# Shaping a minibinder for an MmcQ/YjbR family protein

A tryptophan on a strand, with a second on a nearby loop, offers a broad aromatic surface at this site on an MmcQ/YjbR family DNA-binding protein from Bacteroidales. The binder is a 94-residue minibinder. All structures and binding outcomes here come from prediction, and none has been measured.

Target sequence: MNLEDFRNLCLSFPCAKENSPWTEPQYQNLVTFTVADKWFCLLDMDKKACNLKCPVESVTELQDKYQGVQPAWHMNKTHWITVLLDSDVPAEEIKILVKQAYDLIVASLSKSKRAELGLSQ

Starting binder sequence: SELTAEELTALLQRLSPRLARPGPVEISFAMPSSSGYSRGTVSLEPVEEPEFPPDLRAKLDRVARSIEEQGPDSPVYIDDDDREELADIVRELQ

This is the structural model for those sequences.
């Protein structure tokens, strides 16, 4: 999956926002995607890799299934995975994993916060 | 309720006995905030480990291990679950 398609996928979800948290030259390649100011994805544009929030029980299973799924870079390895966008991971699986990451963050919001933002359960 | 960069910096200083081994380390971090993100850099020196109550010590050890696993050569990204737990630990230390 190319970087522009991946970026558009992340931004396709309700209230999703893109952030560039670093100004240092060595980190200009790093982008984050949030809902309600909570990260569901970190993108490394140079390495064409993303970190995605992941159910704990799925982390090892996905790493075993795909060469392109690795222990998370820069994030805790308990709740995050790294997905290589140019790998054995199919584009349809990447779409499923990004939606799963987004849904995990939305599910972590309070009922009142979800209602305030117009988000479904 | 929102953990600040200053509070996280102070917490990381208290984790120096765990994180600054075998020697000094510099940690760059980023975490979500109401303004998008919050970030900082802290230099840690080796120090003697202070005594903590057992329950708090277990929490601090788990946090230190999680940070160590992310590696010193890149920014440490603190997710929202870690941020909430770190905020709880900061309150306990007060």
């Amino acid at each position: 999956m190319n970087l522009e398609d991946f970026r558009n996928l992340c931004l396709s979800f309700p209230c999703a926002k893109e952030n560039s948290p670093w100004t240092e030259p060595q980190y200009q390649n790093l982008v984050t995607f949030t809902v309600a100011d909570k990260w569901f994805c970190l993108l490394d544009m140079d390495k064409k890799a993303c970190n995605l929030k992941c159910p704990v029980e799925s982390v090892t299973e996905l790493q075993d299934k795909y060469q392109g799924v690795q222990p998370a870079w820069h994030m805790n390895k308990t709740h995050w995975i790294t997905v290589l966008l140019d790998s054995d991971v199919p584009a349809e699986e990447i779409k499923i994993l990004v939606k799963q990451a987004y849904d995990l963050i939305v599910a972590s919001l309070s009922k009142s916060k979800r209602a305030e933002l117009g988000l479904s359960q | 309720s929102e953990l600040t960069a200053e509070e996280l910096t102070a917490l990381l200083q208290r984790l120096s006995p765990r994180l600054a081994r075998p020697g000094p380390v510099e940690i760059s971090f980023a975490m979500p905030s109401s303004s998008g993100y919050s970030r900082g850099t802290v230099s840690l020196e080796p120090v003697e480990e202070p005594e903590f109550p057992p329950d708090l010590r277990a929490k601090l050890d788990r946090v230190a291990r999680s940070i160590e696993e992310q590696g010193p050569d890149s920014p440490v990204y603190i997710d929202d679950d870690d941020r909430e737990e770190l905020a709880d630990i900061v309150r306990e230390l007060q």

In the starting model, binder Tyr77 lies among the target's Trp22, Leu30, Trp39, Leu42, His74 and Met75. Nearby, binder aspartates 79 to 82 meet the target's Lys38, Lys53, Asn76 and Trp80. Every replacement is made in the binder, and each mutant is built from and compared with the best design so far.

## 1. Is predicted binding lower or higher after Arg39Ala/Ala64Arg/Gln70Arg?

Neither; it is essentially the same, and the starting design stays. On the binder's second strand, Ala39 gives up arginine's contact with target Trp22, hydrogen bond to Thr23 and salt bridge with Glu24. On the second helix, Arg70 keeps glutamine's contacts with target His74 and Met75, adding Asn76 and a backbone hydrogen bond to His74. Position 64 makes no lasting contact either way. Losses and gains may cancel.

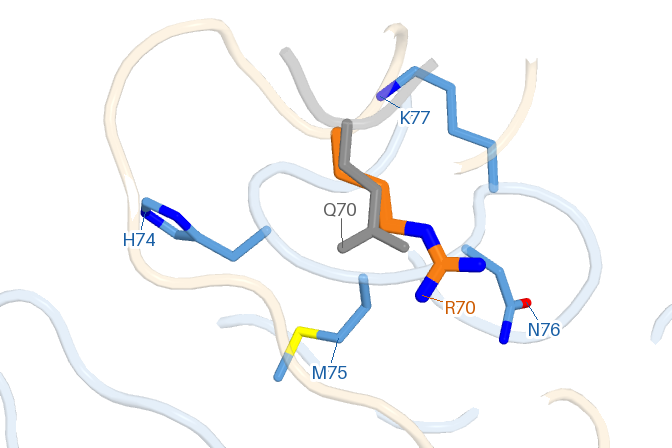
Gln70Arg beside target His74, Met75, Asn76 and Lys77, with the old side chain gray, the new one orange and the target's residues blue. These views use one predicted model apiece and draw its polar contacts as dashes; the text follows the consensus of the predictions, so the two can differ.

## 2. Does Tyr77Phe/Ile78Phe weaken or strengthen the modelled grip?

It strengthens it, and both replacements are carried forward. On the binder's third strand, Phe77 loses tyrosine's hydrogen bond to target Trp22 but keeps its other contacts, including the backbone pairing with His74. Position 78 only grazes target Trp39 before and after. A ring without a hydroxyl may suit this largely nonpolar pocket, though either replacement could be responsible.

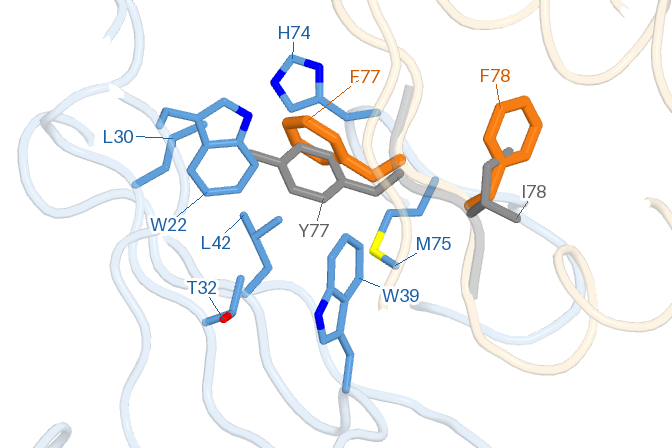
Tyr77Phe/Ile78Phe with target Trp22, Leu30, Trp39, Leu42, His74 and Met75.

## 3. What is the predicted impact of Ala30Glu/Pro75Phe on the bound state?

It is destabilised, and the mutant is dropped. Binder Ala30, on the first strand, had touched target Trp22, while loop residue Pro75 had rested against target Tyr27 and His74. The mutant cannot be placed reliably, so its contacts are unknown. A charge beside tryptophan could be costly, as could losing proline's hold on the loop's shape.

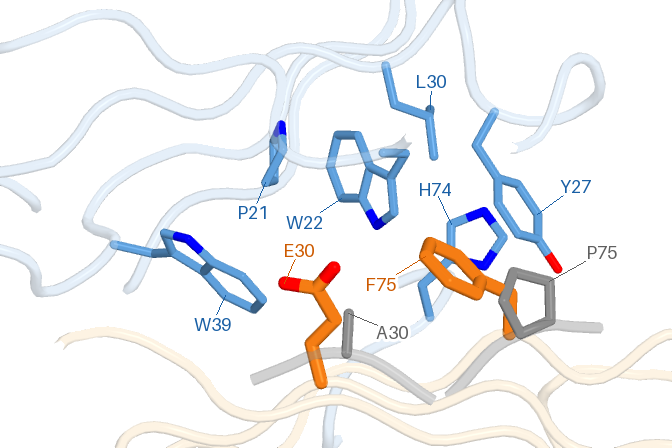
Ala30Glu/Pro75Phe with target Trp22, Tyr27, Trp39 and His74.

## 4. Would Phe78Tyr/Asp81Asn be preferred over the best design so far?

No, the existing design is predicted to bind far better and is retained. Binder Phe78 had only skimmed target Trp39, whereas Asp81, on the third helix, had formed a salt bridge with target Lys53. Asparagine lacks the charge for that pairing. This is a plausible cause, but no trustworthy pose emerges, and the added hydroxyl at 78 may also matter.

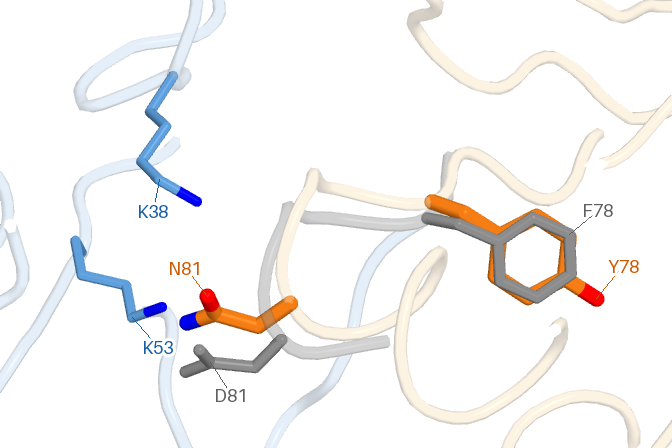
Phe78Tyr/Asp81Asn near target Lys38 and Lys53.

## 5. Is predicted binding better after Pro32Tyr/Val76Leu, or not?

It is worse, so the pair is set aside. Binder Pro32, on the first strand, had sat against target Trp39, and Val76, on the third, had brushed target His74. Tyrosine may be too bulky for proline's place, but the mutant's position is too uncertain to show a clash or separate the replacements.

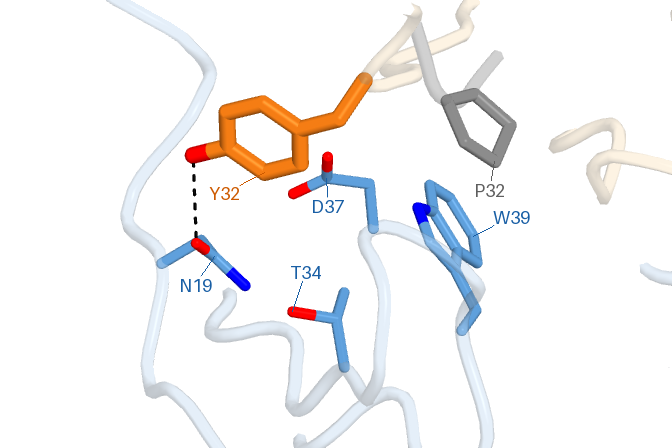
Pro32Tyr near target Thr34, Asp37 and Trp39.

## 6. Does Pro75Ala/Asp79Asn hurt or help computed binding?

It hurts greatly, and neither replacement is kept. Binder Asp79, in a loop, had made a salt bridge with target Lys53 and hydrogen bonds to Asn76 and Trp80. Asparagine removes its charge, while Ala75 removes the proline ring that met target Tyr27 and His74. Either loss might explain the result, and there is no dependable pose to consult.

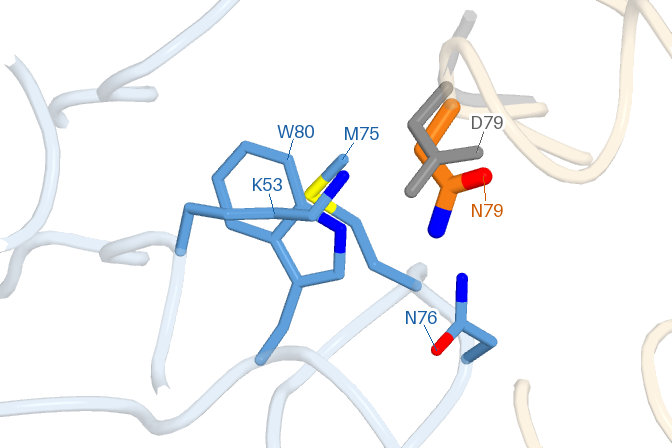
Asp79Asn, laid onto the earlier design's pose, with target Lys53, Met75, Asn76 and Trp80.

## 7. Is predicted binding lower or higher after Pro22Glu/Ala30Phe/Ser34Pro?

Much higher, and this mutant becomes the best design so far. Binder Ala30 had reached only target Trp22, whereas Phe30 lies against both Trp22 and Tyr27. Binder loop positions 22 and 34 form no lasting target contact before or after. Added aromatic packing is the most visible explanation, although the loop replacements could contribute by shaping the binder.

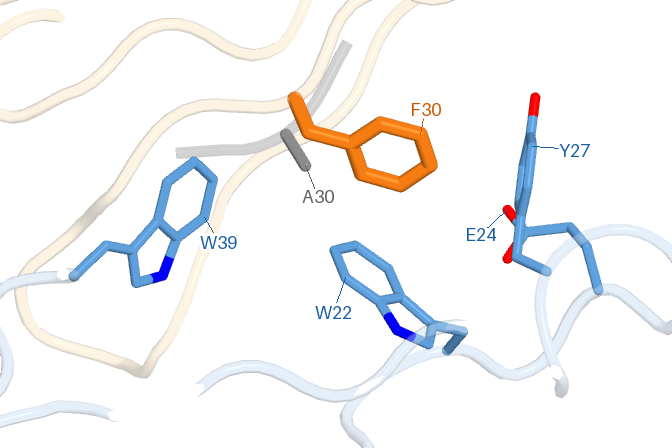
Ala30Phe with target Trp22, Glu24, Tyr27 and Trp39.

## 8. Does Phe77Gln weaken or strengthen the modelled grip?

It weakens it sharply, and Phe77 stays. The binder's ring had nestled among target Trp22, Leu30, Trp39, Leu42, His74 and Met75, while the glutamine mutant finds no convincing placement. As this replacement comes alone, it marks position 77 as important. A flexible, polar amide probably cannot fill the hydrophobic pocket as an aromatic ring does.

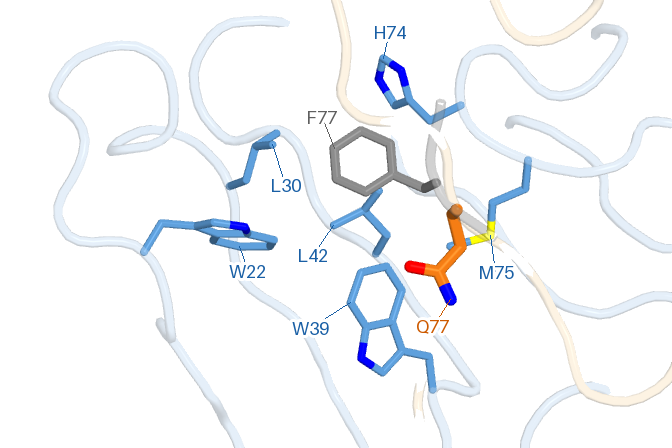
Phe77Gln with target Trp22, Leu30, Trp39, Leu42, His74 and Met75.

## 9. How does Tyr37Ile affect the computed bound state?

It stabilises it, and Ile37 is adopted. On the binder's second strand, tyrosine had touched target Pro21 and hydrogen-bonded to its backbone. Isoleucine forfeits that bond but contacts Pro21, Trp22 and Trp39. A compact, branched hydrophobic side chain apparently fits among these rings well enough to outweigh the loss.

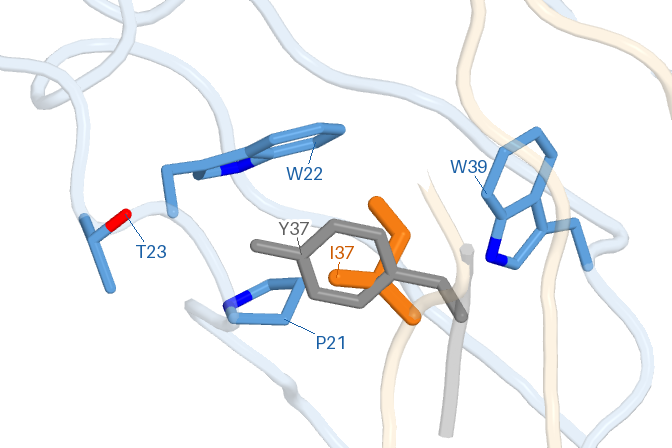
Tyr37Ile with target Pro21, Trp22, Thr23 and Trp39.

## 10. Would Pro32Met/Glu69Asp be preferred for engaging the target?

No, the best design so far is expected to bind better and stays. Binder Met32 meets target Trp39 as proline did, and helix position 69 just grazes target Lys77 with either acid. Binder Phe30 loses a contact with target Glu24. These small shifts do not explain the result well, though proline's rigidity may be useful.

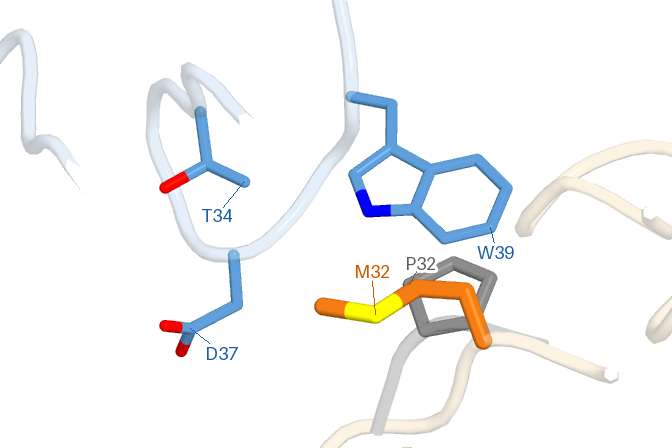
Pro32Met near target Thr34, Asp37 and Trp39.

## 11. Is predicted binding better after Phe78Ser, or not?

It is far worse, so Phe78 remains. Binder Ser78 actually makes fuller contact with target Trp39 than phenylalanine did. Elsewhere, binder Val76 gains contacts, while Pro75 loses its contact with target Tyr27 and its backbone hydrogen bond to His74. The large hydrophobic side chain may support the binder's own structure, holding its neighbours in position.

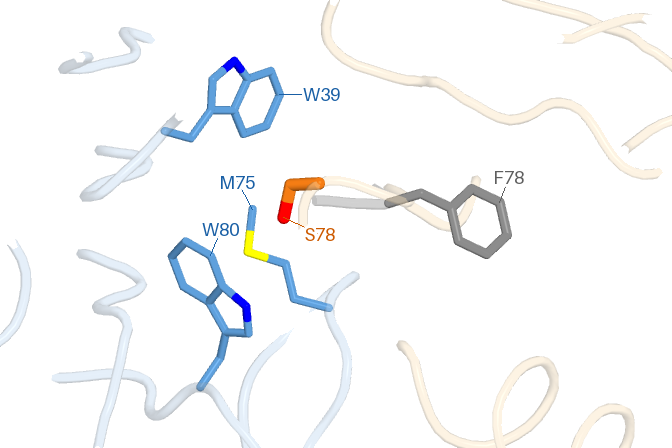
Phe78Ser with target Trp39, Met75 and Trp80.

## 12. Does Gln70Phe/Val76Leu hurt or help computed binding?

It helps, and both replacements go forward. Binder Phe70 retains glutamine's contacts with target His74 and Met75, reaches Asn76, and makes backbone hydrogen bonds to His74 and Lys77. Binder Leu76, like valine, only brushes His74. The contacts point to the ring covering this target loop, though that is not tested alone. Leu76 also appeared in the fifth mutant, so its own effect is unclear.

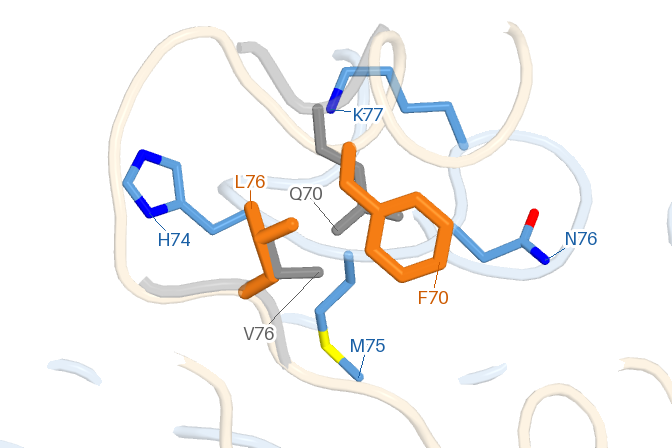
Gln70Phe/Val76Leu with target His74, Met75, Asn76 and Lys77.

## 13. Is predicted binding lower or higher after Glu69Arg?

Neither; it is about level, and Glu69 stays. Binder Glu69 had a backbone hydrogen bond to target Lys77. Arginine also bonds there and adds a hydrogen bond to target Thr78, while binder Phe70 loses its packing against His74 and Phe77 against Trp73. Tolerance of a charge reversal suggests that charge matters little here.

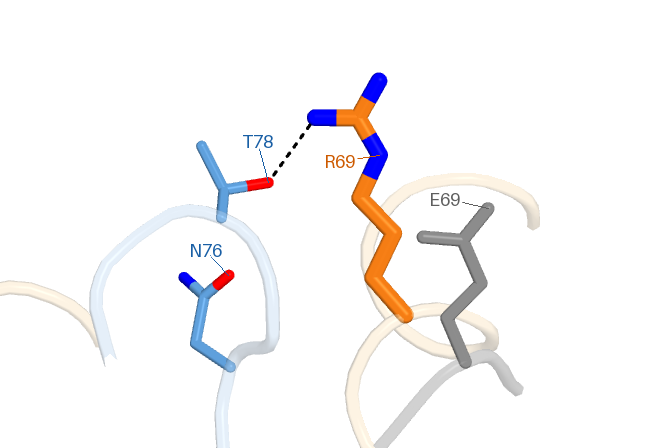
Glu69Arg near target Asn76 and Thr78.

## 14. Does Phe70Ser/Phe77Tyr/Asp79Glu weaken or strengthen the modelled grip?

It weakens it greatly, and all three are discarded. Binder Ser70 keeps its backbone bonds but no longer lies against target His74 or Asn76. Binder Tyr77 loses target Leu30 and Trp73. Binder Glu79 preserves the salt bridge with target Lys53 but not the hydrogen bond to Trp80. The fit seems to loosen at each position, so none can be singled out.

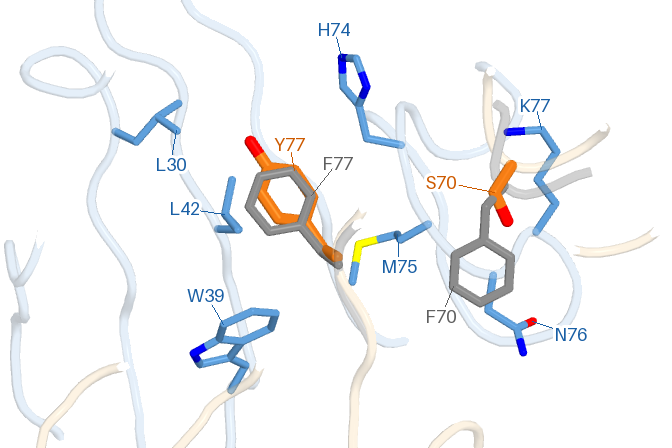
Phe70Ser and Phe77Tyr with target Leu30, Trp39, Leu42 and His74 through Lys77.

## 15. What does Phe52Tyr/Phe78Leu do to the predicted bound state?

It leaves it essentially unaltered, and the best design so far stands. Binder loop position 52 has no lasting target contact with either ring, and Leu78 skims target Trp39 as phenylalanine did. Set beside the serine result, this suggests that position 78 needs hydrophobic bulk but not necessarily a ring.

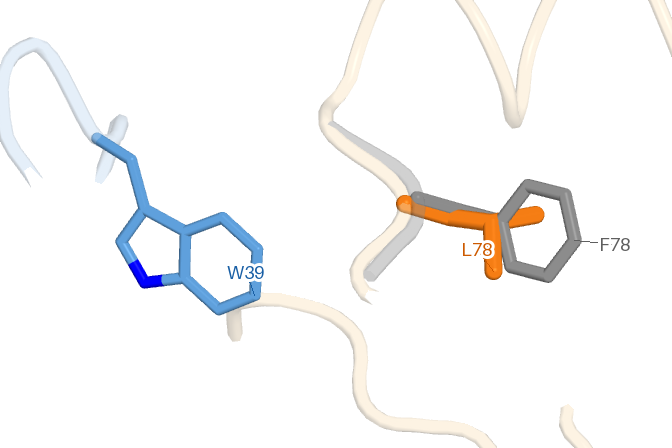
Phe78Leu beside target Trp39.

## 16. Would Leu76Met be preferred over the best design so far?

No, neither is predicted to bind better, so Leu76 stays. Both side chains scarcely reach target His74. Binder Phe30 and Arg39 gain contacts, while Phe70 loses some, with no net benefit. Position 76 appears to accept either hydrophobic residue.

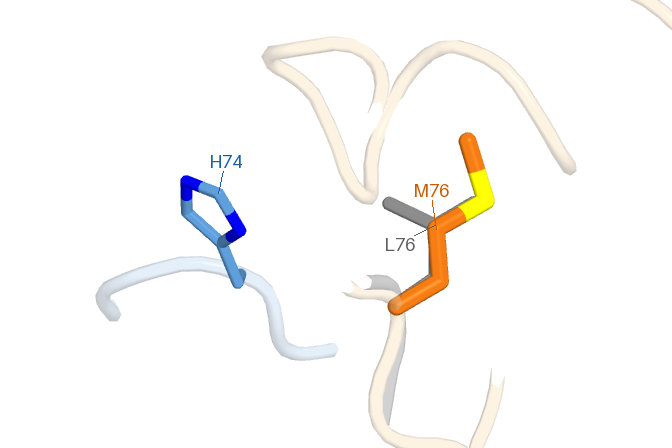
Leu76Met beside target His74.

## The resulting design and what the target wants

The twelfth mutant is the best overall. It carries Pro22Glu/Ala30Phe/Ser34Pro/Tyr37Ile/Gln70Phe/Val76Leu/Tyr77Phe/Ile78Phe and is predicted to bind far better than the start, with a confidently modelled interface.

Final binder sequence: SELTAEELTALLQRLSPRLAREGPVEISFFMPSPSGISRGTVSLEPVEEPEFPPDLRAKLDRVARSIEEFGPDSPLFFDDDDREELADIVRELQ

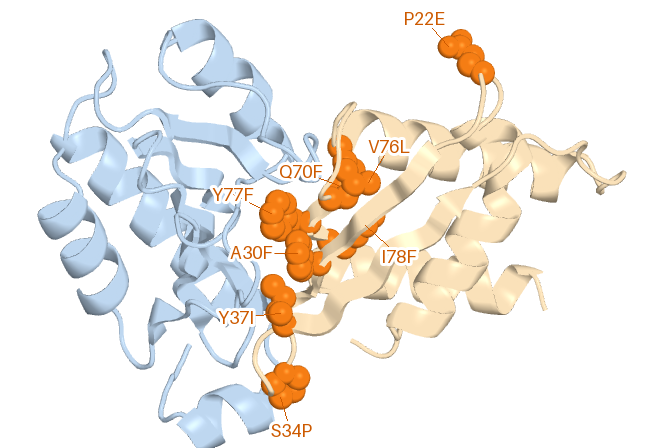
The whole final complex, with the target pale blue, the binder pale orange and the side chains that differ from the start as orange spheres.

The predictions favor a hydrophobic centre, with binder Phe77 among target Leu30, Trp39, Leu42, Trp73, His74 and Met75, its backbone paired with His74. Around it, they favor binder Ile37 against target Pro21 and Trp22, and designs with Phe30 against target Trp22 and Tyr27 and Phe70 along target His74 to Asn76. Behind the interface, binder position 78 appears to need a bulky hydrophobic residue, whereas 69 and 76 allow some variation.

At the polar edge, the favored design keeps its aspartates: binder Asp79 and Asp81 pair with target Lys53, Asp80 with Lys38, and Asp82 hydrogen-bonds to Asn76. The clearest things to avoid, by these predictions, are glutamine at binder position 77 and serine at 78. Neutralising binder Asp79 or Asp81, or replacing Pro32 or Pro75, also looks unfavorable, although each was tried only alongside another replacement.